Q: The target is a PIN domain-containing protein from Candidatus Woesebacteria.

Target sequence: MSLPKYSFDTHALVWYFKNSETLSKEARLILDDAFLGNSVAFVSSIVLFEAFHISLKEKDFVFSEFIGFLSHAEFVVISLNEEILKIGYELPKNINIHDRIIISTAILTGSKLVTKDKILRSTFPLETIW

Starting binder sequence: MLIKWRIDYGVEKIREILEANKHPKAEAERQDIAKRLDETDKKSDEEEAKGATKEVFYKILPQIKELVRRANALAEFVAANN

All structures and binding outcomes here are computed, not measured.

What happens when the binder takes R6M and K65L?

A: Predicted binding is far weaker. In the starting design, R6 on helix 1 hydrogen-bonds to target Y16 and lies against Y16, F35 and F69. K65 on helix 3 rests on target L36, hydrogen-bonds to the backbone of H72 and A73, and forms a salt bridge with E74. Methionine and leucine cannot replace those polar bonds, and the variant finds no reliable placement. Either mutation could be responsible.

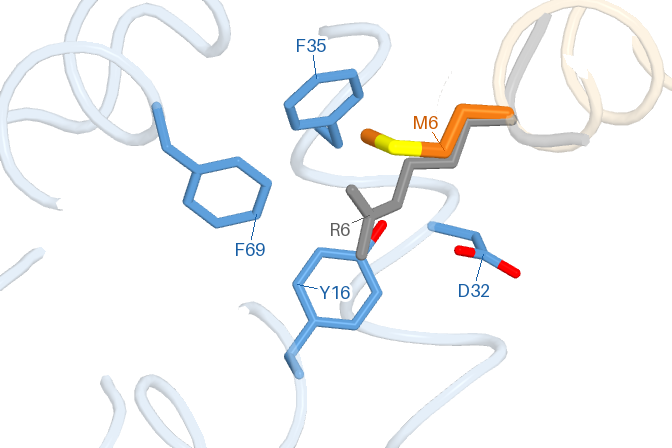
R6M laid onto the earlier pose, with the old side chain gray, the new one orange and target Y16, D32, F35 and F69 blue. The close-ups each come from a single predicted structure, whose polar contacts are dashed; some don't hold up in repeat predictions, and the text doesn't count them.

Q: And R6Y with I64Y?

A: This pair also gives much weaker predicted binding, with no dependable pose. Tyrosine lacks the charge and flexibility of R6, while on helix 3 a bulky ring replaces I64, which only grazed target L36. Lost bonding or crowding could explain it.

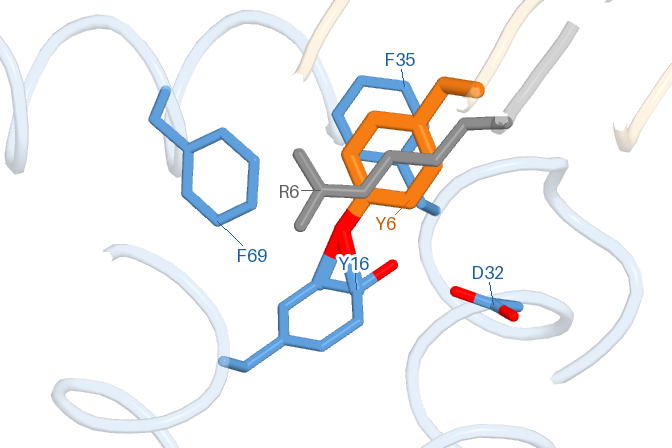
R6Y with target Y16, D32, F35 and F69.

Q: What about Y9R and N72R?

A: Predicted binding is stronger, and this variant becomes the running best. On helix 1, Y9 lay against target D32, D33 and L36 and hydrogen-bonded to D33. R9 instead forms a salt bridge with D32, and binder K13 gains one with D33. On helix 3, R72 keeps the asparagine's hydrogen bond to target N38 and also reaches target L3. Positive charge plausibly suits the acidic patch, though either mutation may supply the gain.

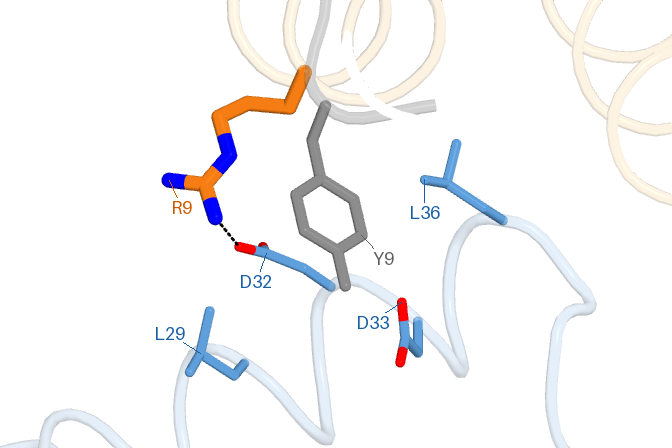
Y9R with target L29, D32, D33 and L36.

Q: How does K25D fare on that background?

A: It strengthens predicted binding and is carried forward. Binder position 25 sits in a loop and makes no consistent contact with the target as either residue, so the contacts do not explain the improvement.

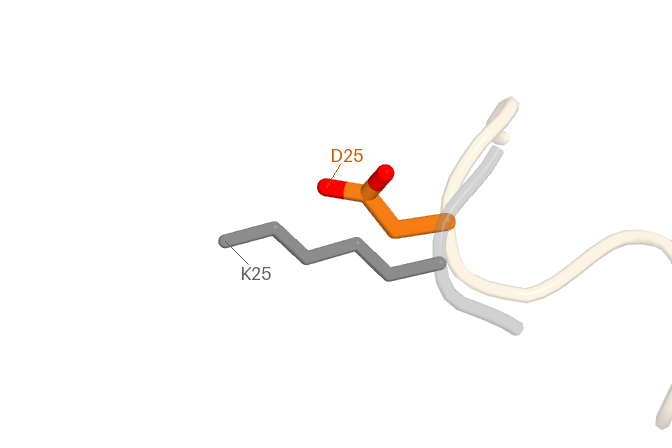
K25D, with no target residue close enough to draw.

Q: What do L61I and K65E do?

A: They leave predicted binding far weaker. L61 on helix 3 lay against target F35 and H72, and isoleucine changes that shape. K65E puts a negative charge where lysine paired with target E74. Repulsion is a likely contributor, but the mutations come together and the binder's placement is uncertain.

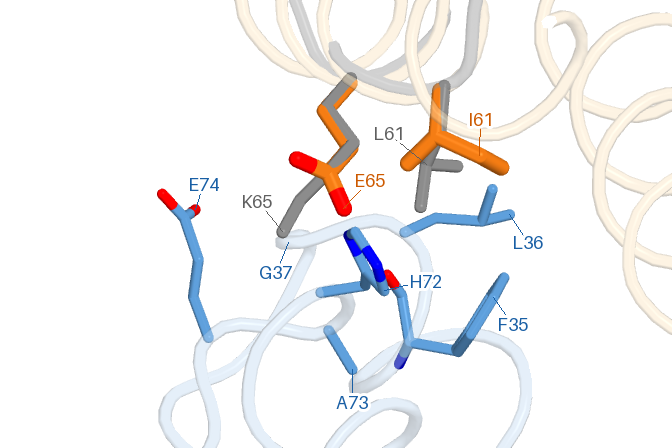
K65E and L61I laid onto the earlier pose, with target F35, L36, G37, H72, A73 and E74.

Q: Suppose L61I comes with I64S instead?

A: Again predicted binding is much weaker, with no trustworthy pose, even though binder K65 is intact. Isoleucine branches closer to the backbone and may fit target F35 and H72 less well. Serine removes hydrophobic bulk beside target L36 and could also loosen the binder's own core. Neither effect is isolated.

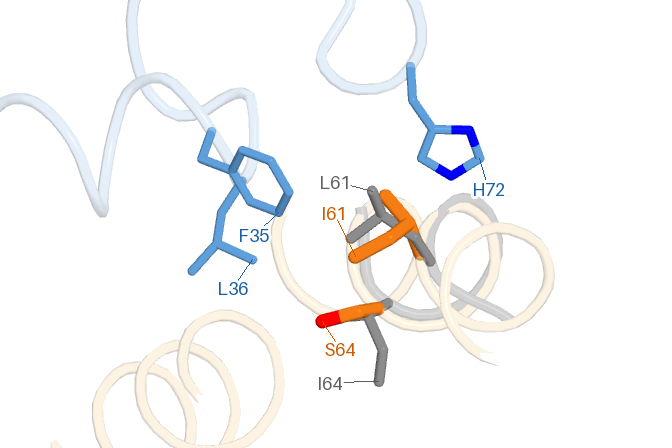
L61I and I64S with target F35, L36 and H72.

Q: What comes of K54E with R72S?

A: Weaker predicted binding. K54 on helix 3 formed a salt bridge with target E65, whereas glutamate carries the same charge as that partner and makes no lasting contact. S72 still hydrogen-bonds to target N38 but no longer reaches L3. Both losses may matter, and the running best keeps K54 and R72.

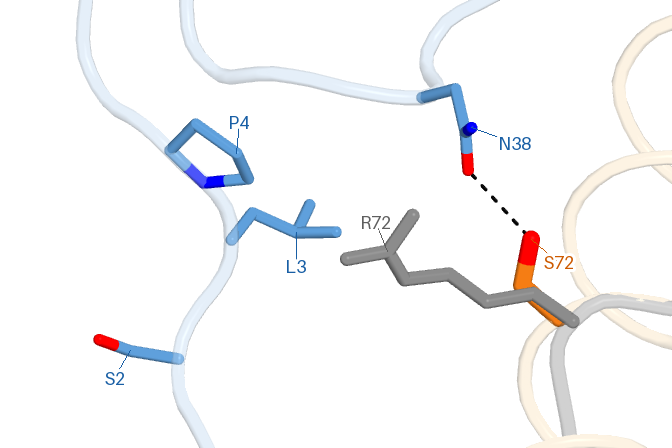
R72S with target S2, L3, P4 and N38.

Q: And Y58L with R72Y?

A: Predicted binding becomes far weaker. Y58 on helix 3 had its ring against target H72, a flat contact that leucine may reproduce poorly. Tyrosine at binder position 72 is stiffer than the arginine that spanned target L3 and N38. With no credible pose for the variant, these remain guesses.

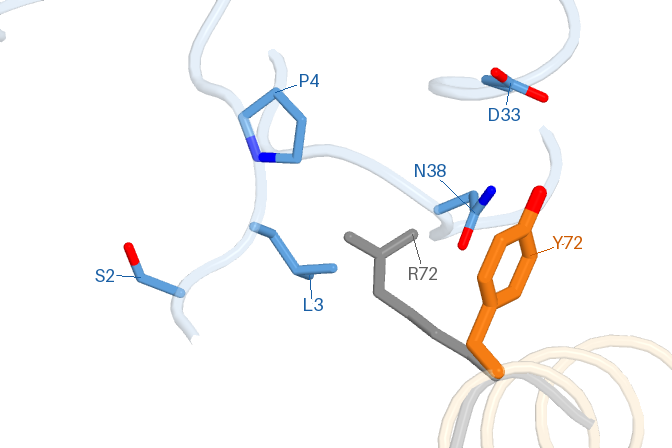
R72Y laid onto the earlier pose, with target S2, L3, P4, D33 and N38.

Q: What does G10D do by itself?

A: That single mutation makes predicted binding much weaker. G10 on helix 1 just brushes target L36. Aspartate would add bulk and charge next to this hydrophobic side chain and near the acidic target D32, which may be why the binder no longer settles into a clear position.

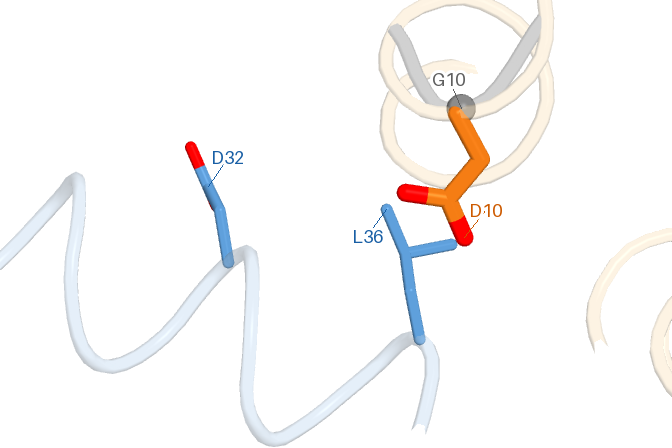
G10D laid onto the earlier pose, with target D32 and L36.

Q: How about K65N?

A: Far weaker binding is predicted, with no reliable pose. In the running best, K65 lies along target L36, hydrogen-bonds to the A73 backbone and pairs with E74. Asparagine is polar but short and neutral. This variant isolates the position and suggests that it needs reach and positive charge together, which also fits the leucine and glutamate variants.

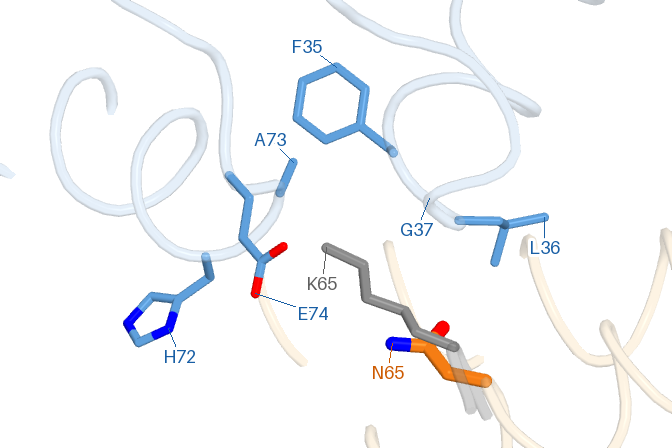
K65N with target F35, L36, G37, H72, A73 and E74.

Q: What follows from R6Q with R72S?

A: Predicted binding is much weaker. Q6 still touches target Y16 and F35 and keeps a hydrogen bond to Y16, but loses the one to its backbone. S72 holds target N38 and gives up L3. Helix 1 also seems to shift: binder L2 leaves target N19 for F17 and F69, and binder W5 meets target R28. The earlier R72S variant lost less, which points toward R6Q without isolating it.

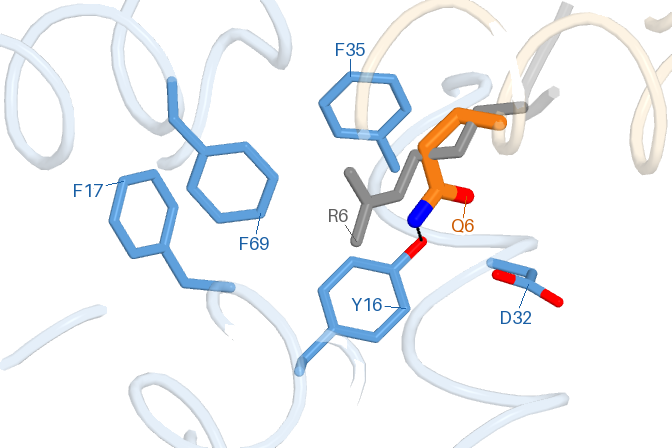
R6Q with target Y16, F17, D32, F35 and F69.

Q: And K65L combined with R72G?

A: The pair has far weaker predicted binding and no convincing placement. Leucine cannot bond to target A73 or E74 as lysine did. Glycine removes the side chain that met target L3 and N38, and it tends to destabilize helices. The result fits a need for binder K65, though R72G may add to the loss.

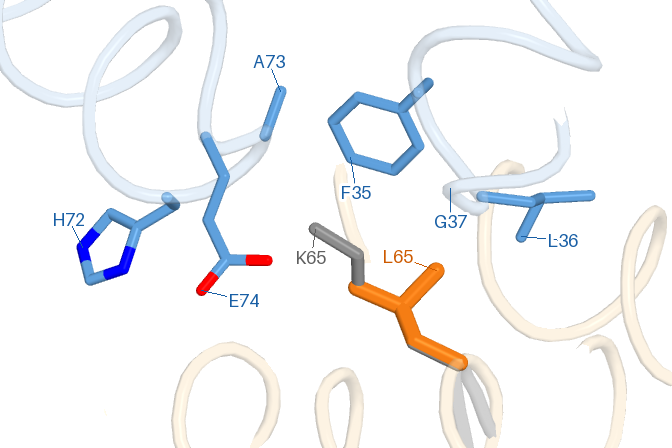
K65L laid onto the earlier pose, with target F35, L36, G37, H72, A73 and E74.

Q: What is the effect of E76D?

A: Predicted binding is essentially unchanged, so the running best keeps E76. This helix 3 position only skims target M1 with either residue. Shortening the side chain while retaining its negative charge appears to be tolerated.

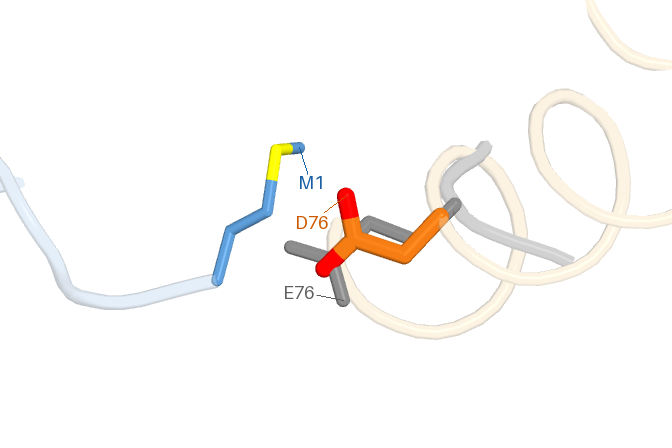
E76D with target M1.

Q: And E76K?

A: Here predicted binding turns much weaker, and the pose is uncertain. Set beside the aspartate variant, this suggests that charge matters at binder position 76. The faint contact with target M1 does not account for so large an effect.

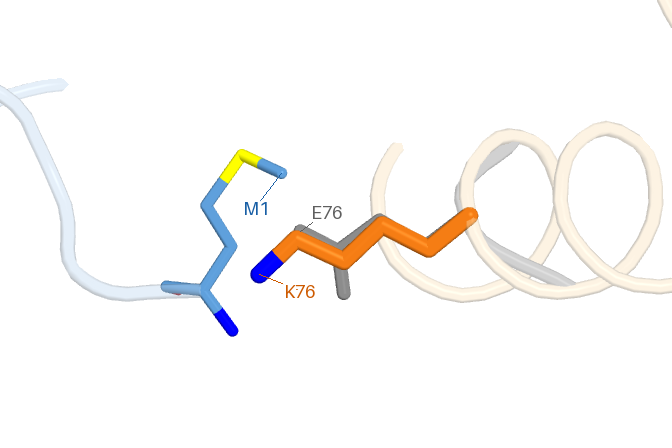
E76K laid onto the earlier pose, with target M1.

Q: What about I7L with I64F?

A: Stronger predicted binding makes this the new running best. On helix 1, L7 lightly touches target F35, which I7 did not consistently reach. F64 grazes target L36, as isoleucine did. Other binder residues gain contacts: R6 hydrogen-bonds to the backbone of target F17, Y58 meets F35, and K65 rests against A73. The pair may help the helices seat against the target, though neither mutation can be credited alone.

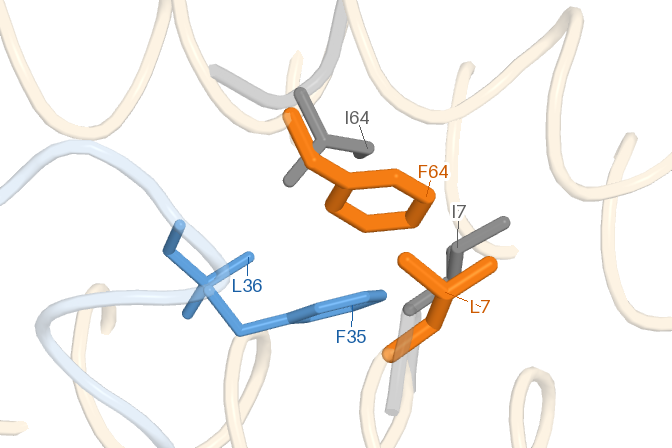
I64F and I7L with target F35 and L36.

Q: How do Y58F and R70A fare?

A: With these, predicted binding is far weaker. F58 keeps target F35 and H72 and adds F69, which binder R6 now touches too. However, R6 loses its bond to the target F17 backbone, and binder V68 loses target L36. Position 70 on helix 3 has no regular target contact either way. The missing hydroxyl or an effect of R70A within the binder could be responsible; the contacts do not settle it.

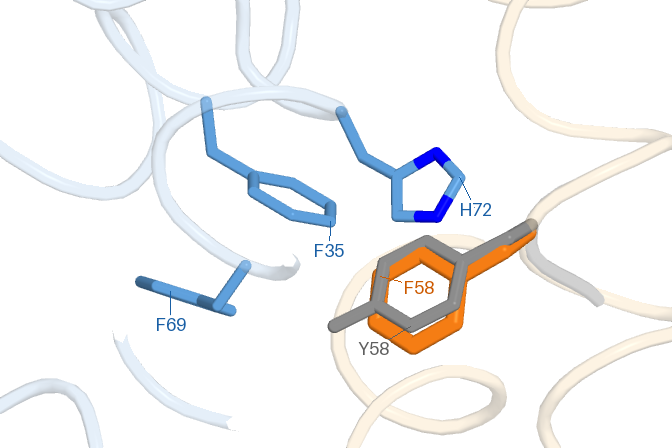
Y58F with target F35, F69 and H72.

Q: What does I3M do?

A: It weakens predicted binding and is not kept. Both residues at this helix 1 position lie against target F35. With methionine, binder R6 gains target F69 but binder Y58 loses F35. Compact isoleucine may support the arrangement around that ring better than a longer, more flexible chain.

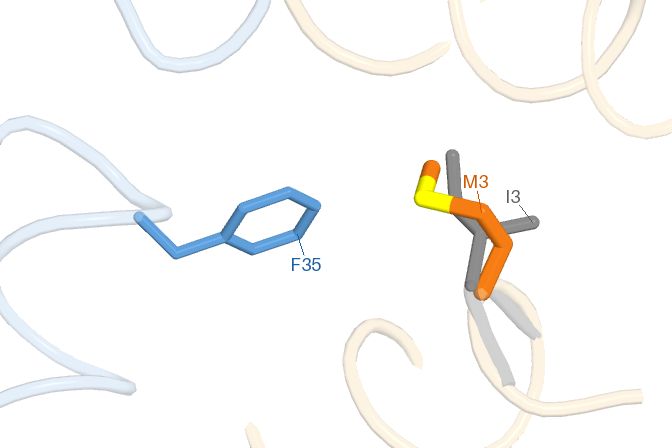
I3M with target F35.

Q: And I17T?

A: Predicted binding stays about level, and I17 remains. Neither residue at this helix 1 position has a persistent target contact. Binder R9 loses some close packing with target D32, at no apparent cost.

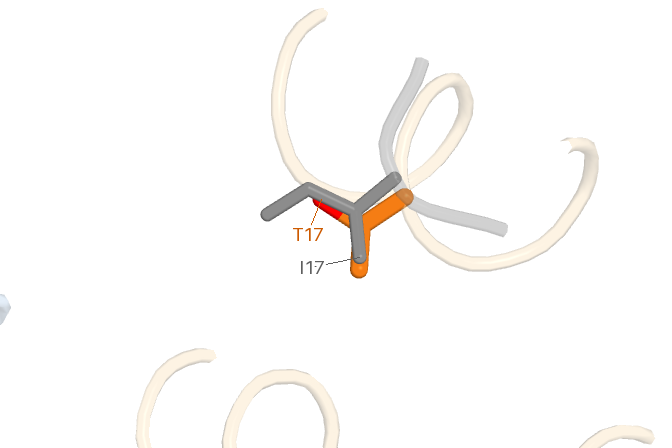
I17T, with no target residue near enough to draw.

Q: What happens with L2F?

A: Predicted binding is stronger, and the mutation is kept. At the start of helix 1, F2 lies against target K18 and N19, just as leucine did. The broader ring may cover them better, although the unchanged partners leave the reason open.

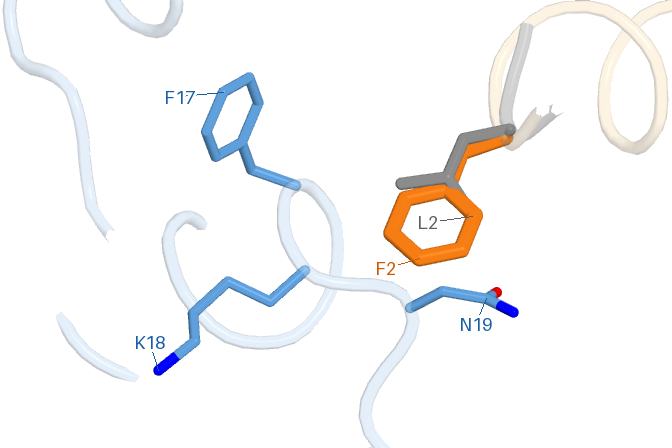
L2F with target F17, K18 and N19.

Q: Which design is best overall?

A: The L2F variant, which also carries I7L, Y9R, K25D, I64F and N72R. Its predicted binding is far stronger than the starting design's, and its interface is modelled with confidence.

Final binder sequence: MFIKWRLDRGVEKIREILEANKHPDAEAERQDIAKRLDETDKKSDEEEAKGATKEVFYKILPQFKELVRRARALAEFVAANN

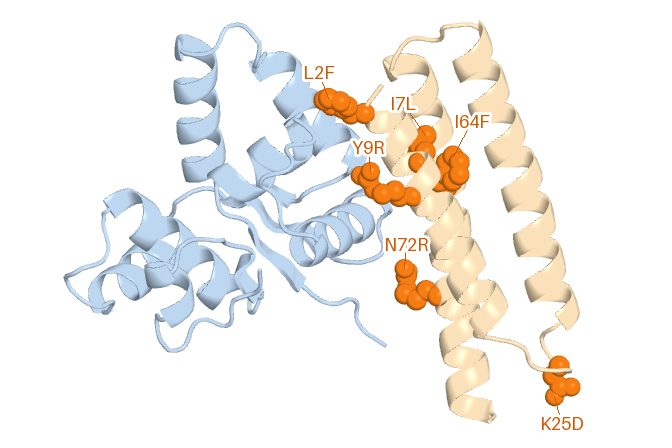
The final complex, with the target pale blue, the binder pale orange and side chains that differ from the start as orange spheres.

Q: What does this target want from a binder?

A: The predictions favor helices 1 and 3 gathered around target F35 and L36. Binder I3, Y58 and L61 cover F35, the latter two also meet target H72, and binder V68 lies against target L36 and N38. Binder F2 gives an aromatic contact with target K18 and N19, while L7 and F64 are favored as a pair.

Around this hydrophobic center, they favor long, positively charged side chains. The clearest case is binder K65, reaching target E74 and the backbone of H72 and A73. Binder R6 bonds to the backbone of target Y16 and F17, and every variant replacing it has much weaker predicted binding, though always alongside another mutation. Binder R9, K13 and K54 pair with target D32, D33 and E65 respectively, and binder R72 spans target L3 and N38.

On the binder, the predictions argue against losing the lysine at 65, and against aspartate at 10, methionine at 3 or lysine at 76. Paired mutations also suggest caution at 58 and 61. Added positive charge is not favored everywhere: an acidic residue does better than lysine at both 25 and 76, for reasons the contacts do not reveal.